A nanobody against a TetR family transcriptional regulator

The surface this nanobody covered was a mostly helical face of a TetR family transcriptional regulator, where alanine patches lay among charged side chains. Structures and outcomes alike came from computation, and no effect on binding was measured.

Target: MSQEARKLPYGDGRDALLAAVLDVVAEKGLRGATYRSVATRAGVNHALVTHHFGSMEGLLAATMEWSVQRSIEETGLSGIADFDGNFADTLIATVSAEPELQLFQFEMILESRRNPRIREMVERLYANYVSTVEEALARRGLDTRNEASLAIFAALDGLMLQFLTISDPDRIRAAVIQVGRLISALEATNGTAHNPPACDDSLGYDHGRTAQRDDRGP

Starting nanobody: QVQLVESGGGSVQAGGSLRLSCVASGDNLNFKAMGWFRQAPGKEREGVAALITRDGKTYYADSVKGRFTVSLDNAKNTVYLQMNSLKPEDTALYYCAASYFRFYKPLAPEKYSYWGQGTQVTVSA

A model of the two together, with the target as the first chain:
């Protein structure tokens, strides 16, 4: 971890382009993200967009993928199952520190209604959030179905949208804590000696989803 | 493309002061976070002080709070670390670092992609 500089001066145009996308979208909206505007903001030749990402669509996809992974890491979403006030504080503080990152994701989600390629990308990358929640709960011994993990993530995601736009921070923090209480209620229900389903099982548990966690993250 | 160059290190007796400078140069200097880190022999690199360039908010390790001050001169693309009341345990190689991103814990070294080569600070008892 604590190696020297990760890549001394060479090769840093990629990070500059990712940061520029966040800045441009924050200032001008998603429609303002063009080869020219992003390259100018990053201080690089626009040919680097094609070199690193193939296209503006490729750059947006890379930015979305990077931003989701960064959100997971910075918020400590993997620790959601520990549910003390520390998680709520960390989540709020992280989103407050770089709101452009979450706002970019919301812009991409809204655009997915009219752009099928963006929809496919958003859908795939949002599954990473849900898998992270599912894995965190599994480490606590709580076996949730994918739909429950989706619901939990969706509640947090929606609270962060409200936090960044219209709602009082203290009310949002309290609501995040209530999500933790709902998870504890699931634990109490599962902790009663409910029988394993006899059957069938579908084996929803052997979803290959988690096996594709790339180590190429940001 | 981007270089960070530290200067101002040296030897000083306990209780003394030093001022470190880190000059940034290159094509894109729109960093959102800049900070100072240090590494003593046999120890992991640790955050000392950092600032967020847009609003000037600063962060300090508990061990240096009240003694060290980080500041930025945008006109010179230079970040400073004023170190007062120096102690022998402040002896370390001090690094400047920068990031195009902001983050919740700006004293975490793993969040920075751009680093200087370091300047030695030695504080004798």

Numbering ran sequentially along each chain, without an antibody scheme. Each round made swaps in the nanobody on top of the incumbent, the best design so far.

Round 1. Asp27Glu + Glu110Leu changed a CDR1 residue that grazed the target's Gly43 and a CDR3 residue without a steady partner. The result was likely a poorer binder than the starting design, which stayed. It could not be placed reliably, and such sparse original contacts did not explain why.

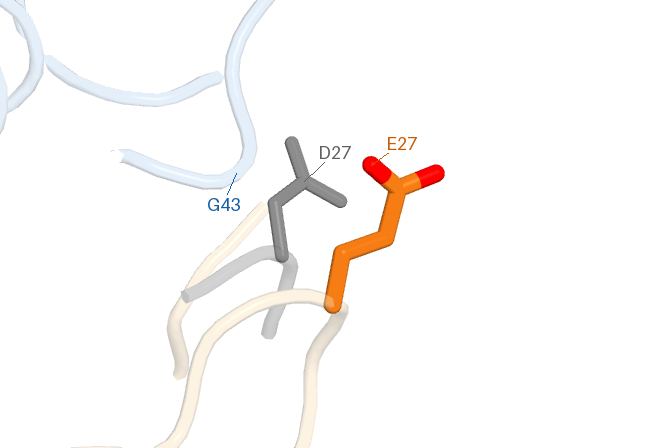
Asp27Glu near Gly43, with the old side chain gray, the new one orange and target residues blue. Throughout, dashed lines are the polar contacts of just the one model drawn; the text follows the consensus of the predictions, so the two can differ.

Round 2. Asp55Asn + Arg102Gly + Tyr104Phe came next. In CDR2, Asp55 had no steady contact. In CDR3, Arg102 touched the target's Arg70, Ala97, Glu98 and Glu100, while Tyr104 lay against Thr90, Ala93 and Thr94. Predicted binding was far stronger, and this became the incumbent. Gly102 kept only the backbone hydrogen bond to Arg70, Phe104 kept Thr90 and Ala93, and Asn55 stayed free. The nanobody shifted, and its Lys32 reached the target's Glu98 and Glu100, perhaps because the bulky arginine had made way.

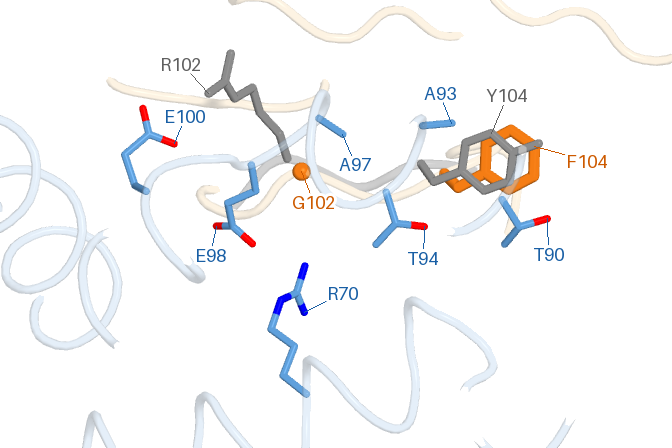
Arg102Gly and Tyr104Phe with the target's Arg70, Thr90, Ala93, Thr94, Ala97, Glu98 and Glu100.

Round 3. Phe101Lys + Phe103Val + Ser113Ile altered CDR3. Phe101 had nestled among the target's Asp15, Ala19, Trp66, Arg70 and Glu98; Phe103 had brushed Arg70, Glu74 and Ala97; Ser113 had hydrogen-bonded to Asp15. Binding was expected to fall steeply, so the incumbent stood. No dependable placement emerged. Putting a charge where a ring had been enclosed was a plausible cost.

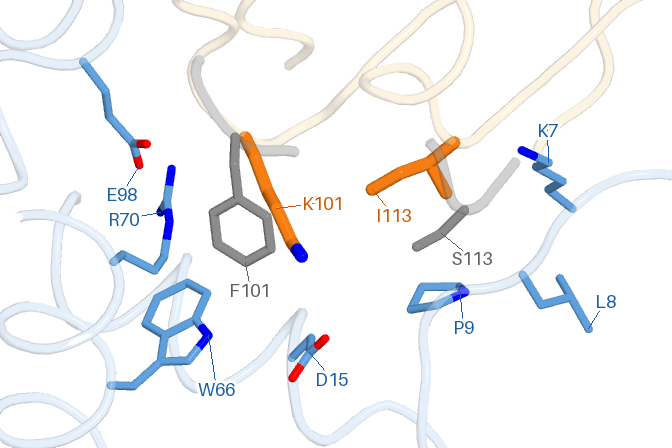
Phe101Lys and Ser113Ile with the target's Asp15, Trp66, Arg70 and Glu98.

Round 4. Ile52Val + Arg54Tyr + Phe101Leu changed that ring and two CDR2 residues: Ile52, against the target's Ala97, and Arg54, which touched Pro99 and formed a salt bridge with Glu100. The swaps made the nanobody bind far worse in the model and were dropped. In a shifted complex, Val52 lost its contact, Tyr54 turned to Arg70, and Leu101 touched Asp15, Leu18 and Trp66. The nanobody's Lys32 also lost Glu100, so the damage may have been shared.

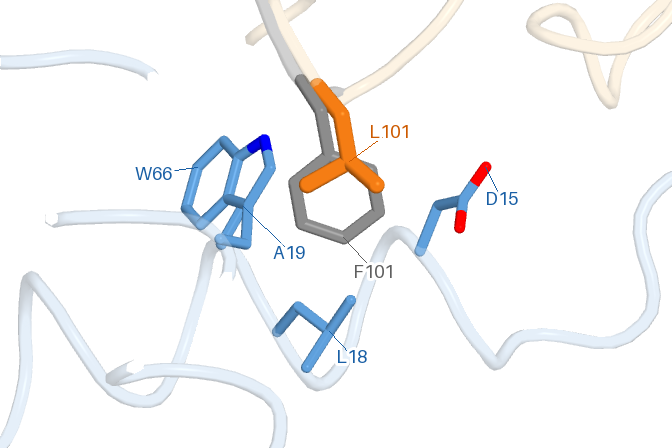
Phe101Leu with the target's Asp15, Leu18, Ala19 and Trp66, the old binder laid onto the new pose.

Round 5. Lys32Ala + Gly102Ser + Tyr114Phe replaced the CDR1 lysine paired with the target's Asp23, Glu98 and Glu100, the glycine bonded to Arg70, and a CDR3 tyrosine resting on Asp12. Against the incumbent, the variant lost heavily on predicted affinity and was discarded. Its position was uncertain. Alanine could not have balanced that acidic cluster, which may have contributed.

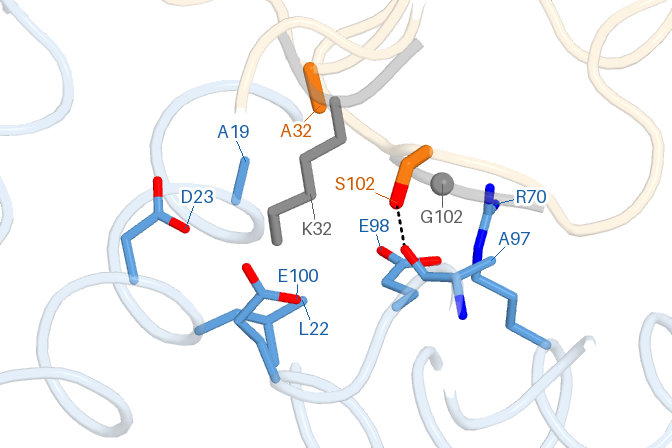
Lys32Ala and Gly102Ser with the target's Asp23, Arg70, Glu98 and Glu100.

Round 6. Ile52Tyr + Asn55Asp changed the CDR2 contact with the target's Ala97 and a residue with no steady partner. Predicted affinity was roughly maintained, and the incumbent remained. Tyr52 still lay against Ala97 and Asp55 stayed free, suggesting room for a larger side chain at 52.

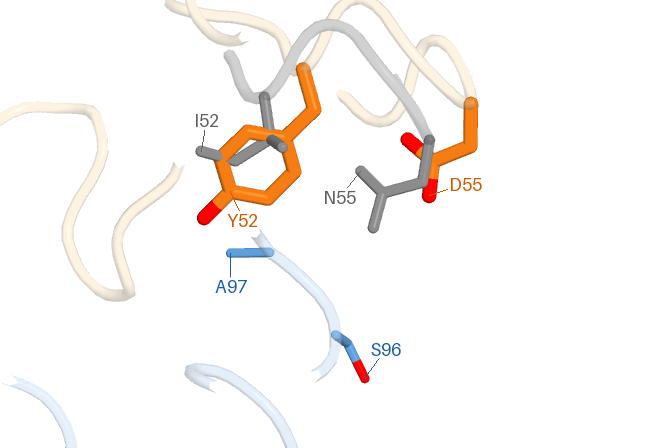
Ile52Tyr and Asn55Asp beside the target's Ser96 and Ala97.

Round 7. Arg54Ile + Phe101Ser replaced the arginine paired with the target's Glu100 and the ring beside Trp66. This was likely a much poorer binder than the incumbent and was set aside. The model offered no trustworthy arrangement; serine was probably too small and polar to fill the ring's place.

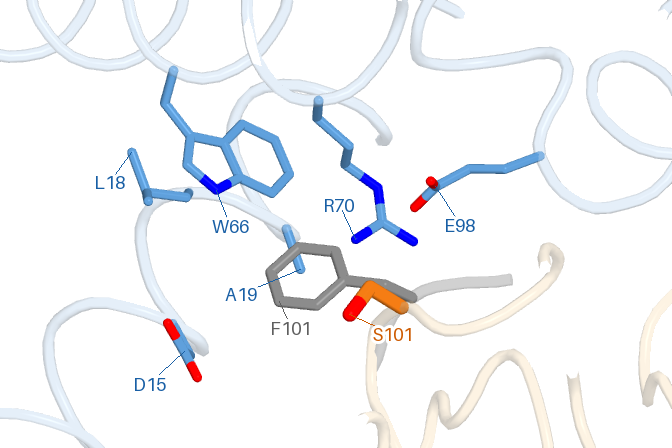
Phe101Ser with the target's Asp15, Ala19, Trp66 and Arg70, the variant laid onto the earlier design's pose.

Round 8. Asn28Arg + Gly102Glu changed the CDR1 residue hydrogen-bonded to the backbone of the target's Ala42, along with the glycine at Arg70. Computed binding seemed far weaker, leaving the incumbent in place. The complex was poorly defined. Arginine may have overshot a short backbone contact, or glutamate may have been repelled by the target's Glu98 and Glu100.

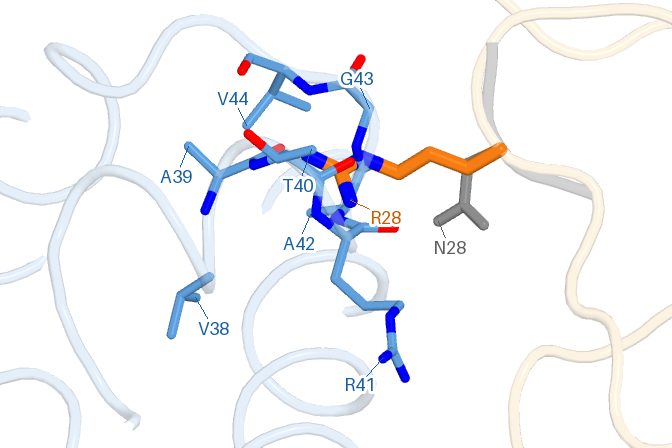
Asn28Arg near the target's Arg41, Ala42 and Gly43, the variant laid onto the earlier design's pose.

Round 9. Phe101Asn + Phe103Leu + Phe104Val replaced the CDR3 rings that lay beside the target's Trp66, near Glu74, and against Thr90 and Ala93, respectively. Binding was expected to decrease sharply, and nothing was kept. No reliable fit appeared, perhaps because so much flat, nonpolar surface had gone at once.

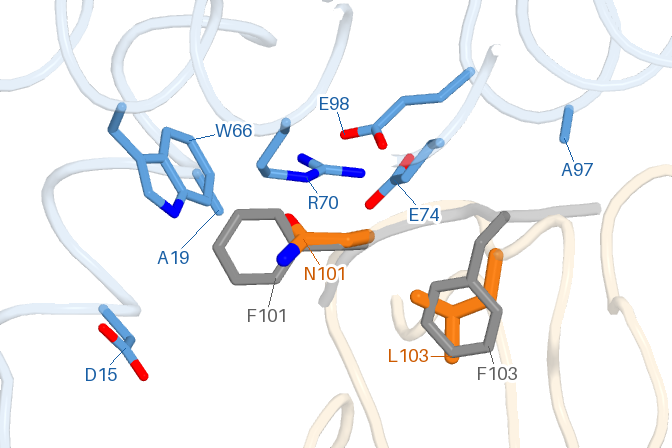
Phe101Asn and Phe103Leu with the target's Trp66, Arg70, Glu74 and Ala97.

Round 10. Asp27Ser + Asn30Tyr altered CDR1, where Asp27 rested on the target's Gly43 and Asn30 just reached Arg41. The pair made the nanobody bind better in the model, giving a new incumbent. Ser27 added a hydrogen bond to the Gly43 backbone, and Tyr30 settled against Arg41. A short hydroxyl suits exposed backbone, and rings pair well with arginine, so either could have helped.

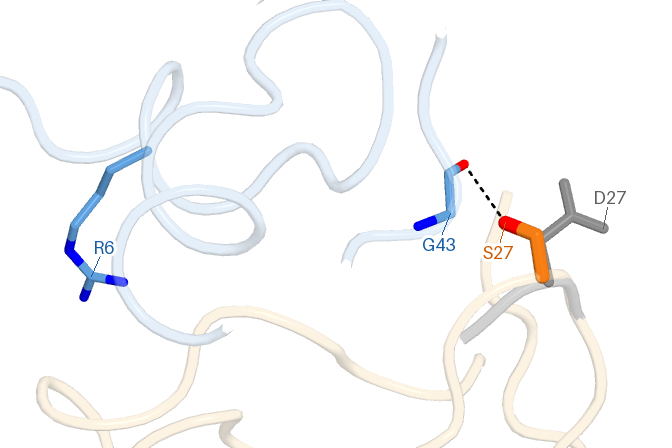
Asp27Ser with the target's Arg6 and Gly43.

Round 11. Arg54Thr + Lys57Ala + Ser113Gly removed the arginine paired with the target's Glu100, a CDR2 lysine without a steady contact, and the serine bonded to Asp15. The variant won on predicted affinity and became the incumbent. The nanobody shifted: Thr54 and Asn55 hydrogen-bonded to the backbone of the target's Ala97 and Ser96, respectively, and Phe104 regained Thr94. Ala57 stayed free and Gly113 grazed Lys7. A closer CDR2 fit may have outweighed the lost bonds.

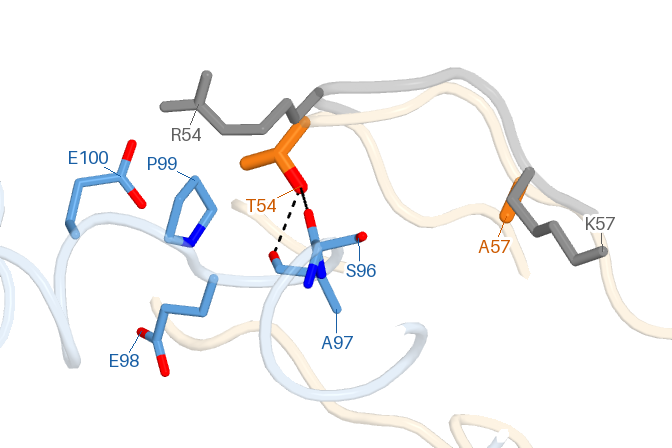
Arg54Thr and Lys57Ala with the target's Ser96, Ala97, Pro99 and Glu100.

Round 12. Ile52Leu + Phe103Asn + Pro109Tyr changed residues touching the target's Ala97 and Glu74, plus a CDR3 proline with no steady partner. Predicted affinity decreased, and the incumbent held. Leu52 kept Ala97, Asn103 bonded to Arg70, and Tyr109 stayed free. The nanobody moved and its Asn55 lost Ser96; new polar contacts apparently did not repay that and the missing ring.

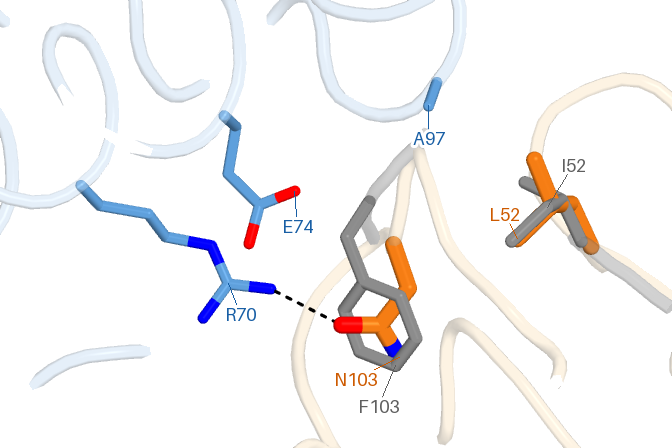
Ile52Leu and Phe103Asn with the target's Arg70, Glu74 and Ala97.

Round 13. Asn55Glu + Tyr100Leu + Gly102Thr changed the residues bonded to the target's Ser96 and Arg70, and the CDR3 tyrosine covering Asp15, Ala16 and Ala19. The result was likely a far poorer binder and was not retained. Its placement was doubtful. Leucine may have covered less of the helix, or threonine may have distorted the loop.

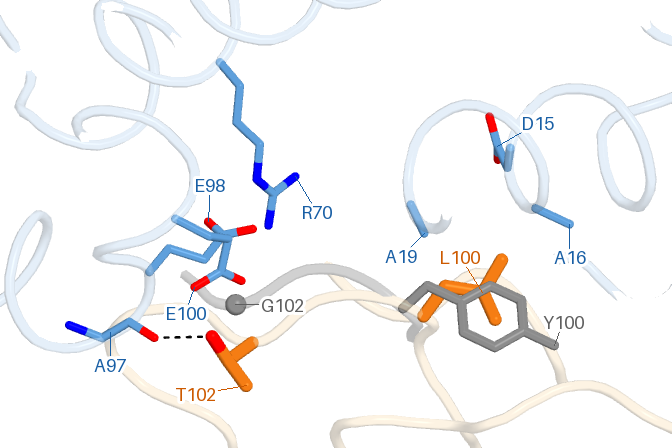
Tyr100Leu and Gly102Thr with the target's Asp15, Ala16, Ala19 and Arg70.

Round 14. Lys32Phe + Thr54Ile + Phe103Tyr altered the partners of the target's acidic cluster, Ala97 and Glu74, respectively. Computed binding seemed much weaker than the incumbent's, so the swaps were dropped. No convincing complex formed. Phenylalanine could not make salt bridges, and isoleucine lacked threonine's hydroxyl; either loss might have mattered.

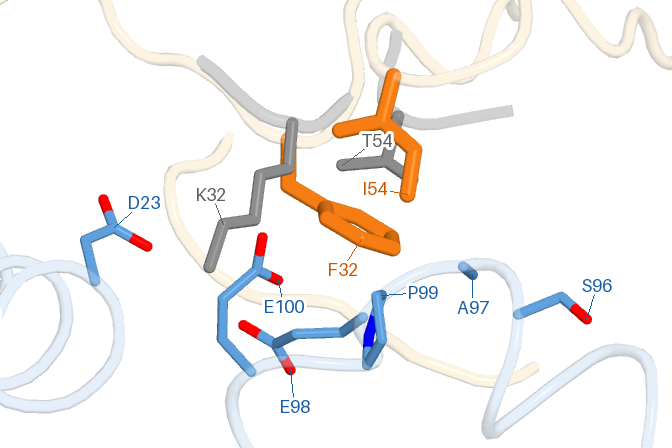
Lys32Phe and Thr54Ile with the target's Asp23, Ala97, Glu98 and Glu100, the variant laid onto the earlier design's pose.

Round 15. Phe101Leu + Gly113Gln changed the ring beside the target's Trp66 and the glycine near Lys7. Binding was expected to drop greatly, and the incumbent stayed. Leu101 retained only Ala19 and Trp66, while Gln113 leaned on Asp15. The nanobody's Lys32 lost Glu98, and its Tyr114 lost a hydrogen bond to Asp15. Leucine probably underfilled the site, though glutamine may also have interfered.

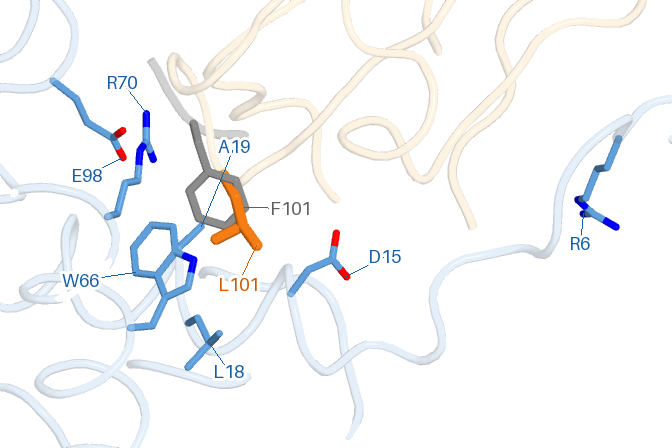
Phe101Leu with the target's Asp15, Ala19, Trp66, Arg70 and Glu98.

Round 16. Asn55Pro + Gly102Leu + Lys111Arg changed the residues bonded to the target's Ser96 and Arg70, and the CDR3 lysine paired with Glu74. The swaps made the nanobody bind far worse in the model and were rejected. It had no well-defined position. Arginine preserved the charge, so loop strain from proline or crowding by leucine seemed likelier causes.

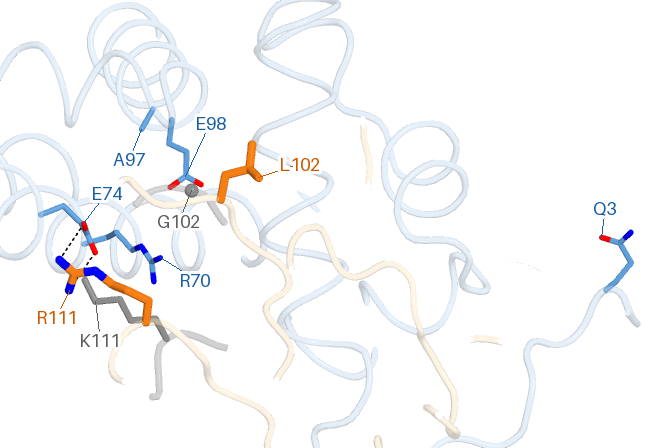
Gly102Leu and Lys111Arg with the target's Arg70, Glu74, Ala97 and Glu98.

The best design came from round 11 and carried Asp27Ser + Asn30Tyr + Arg54Thr + Asp55Asn + Lys57Ala + Arg102Gly + Tyr104Phe + Ser113Gly. It was predicted to bind far better than the start, with a confidently modelled interface.

Final nanobody: QVQLVESGGGSVQAGGSLRLSCVASGSNLYFKAMGWFRQAPGKEREGVAALITTNGATYYADSVKGRFTVSLDNAKNTVYLQMNSLKPEDTALYYCAASYFGFFKPLAPEKYGYWGQGTQVTVSA

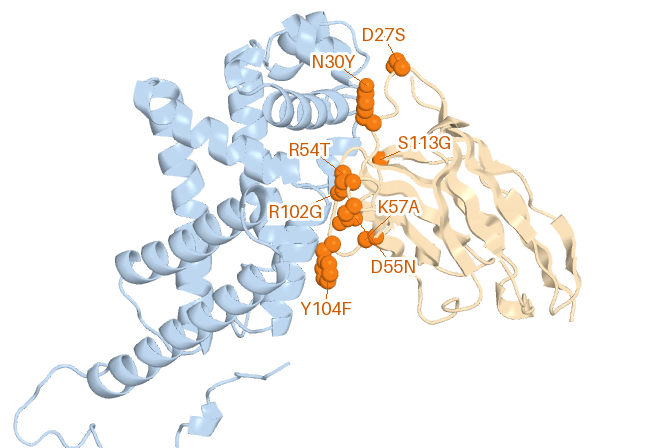
The final complex, with the target pale blue, the binder pale orange and side chains that differ from the start as orange spheres.

Because swaps always came in groups, the lessons about individual positions remained inferences. The predictions favored an aromatic CDR3: Phe101 beside the target's Ala19, Trp66 and Arg70, Tyr100 over Ala16 and Ala19, Phe103 against Glu74, and Phe104 on Thr90, Ala93 and Thr94. They favored positive charge at the nanobody's 32, facing Asp23, Glu98 and Glu100, and at 111, facing Glu74. Short polar side chains at 27, 28, 54 and 55 suited the target's exposed backbone, with Tyr30 against Arg41 nearby.

Glycine was preferred at 102: the original arginine could be accommodated, but every variant with serine, glutamate, threonine or leucine there fared badly. The predictions argued against those swaps, against removing the charge of Lys32, and against trading the ring of Phe101 for an aliphatic or polar side chain.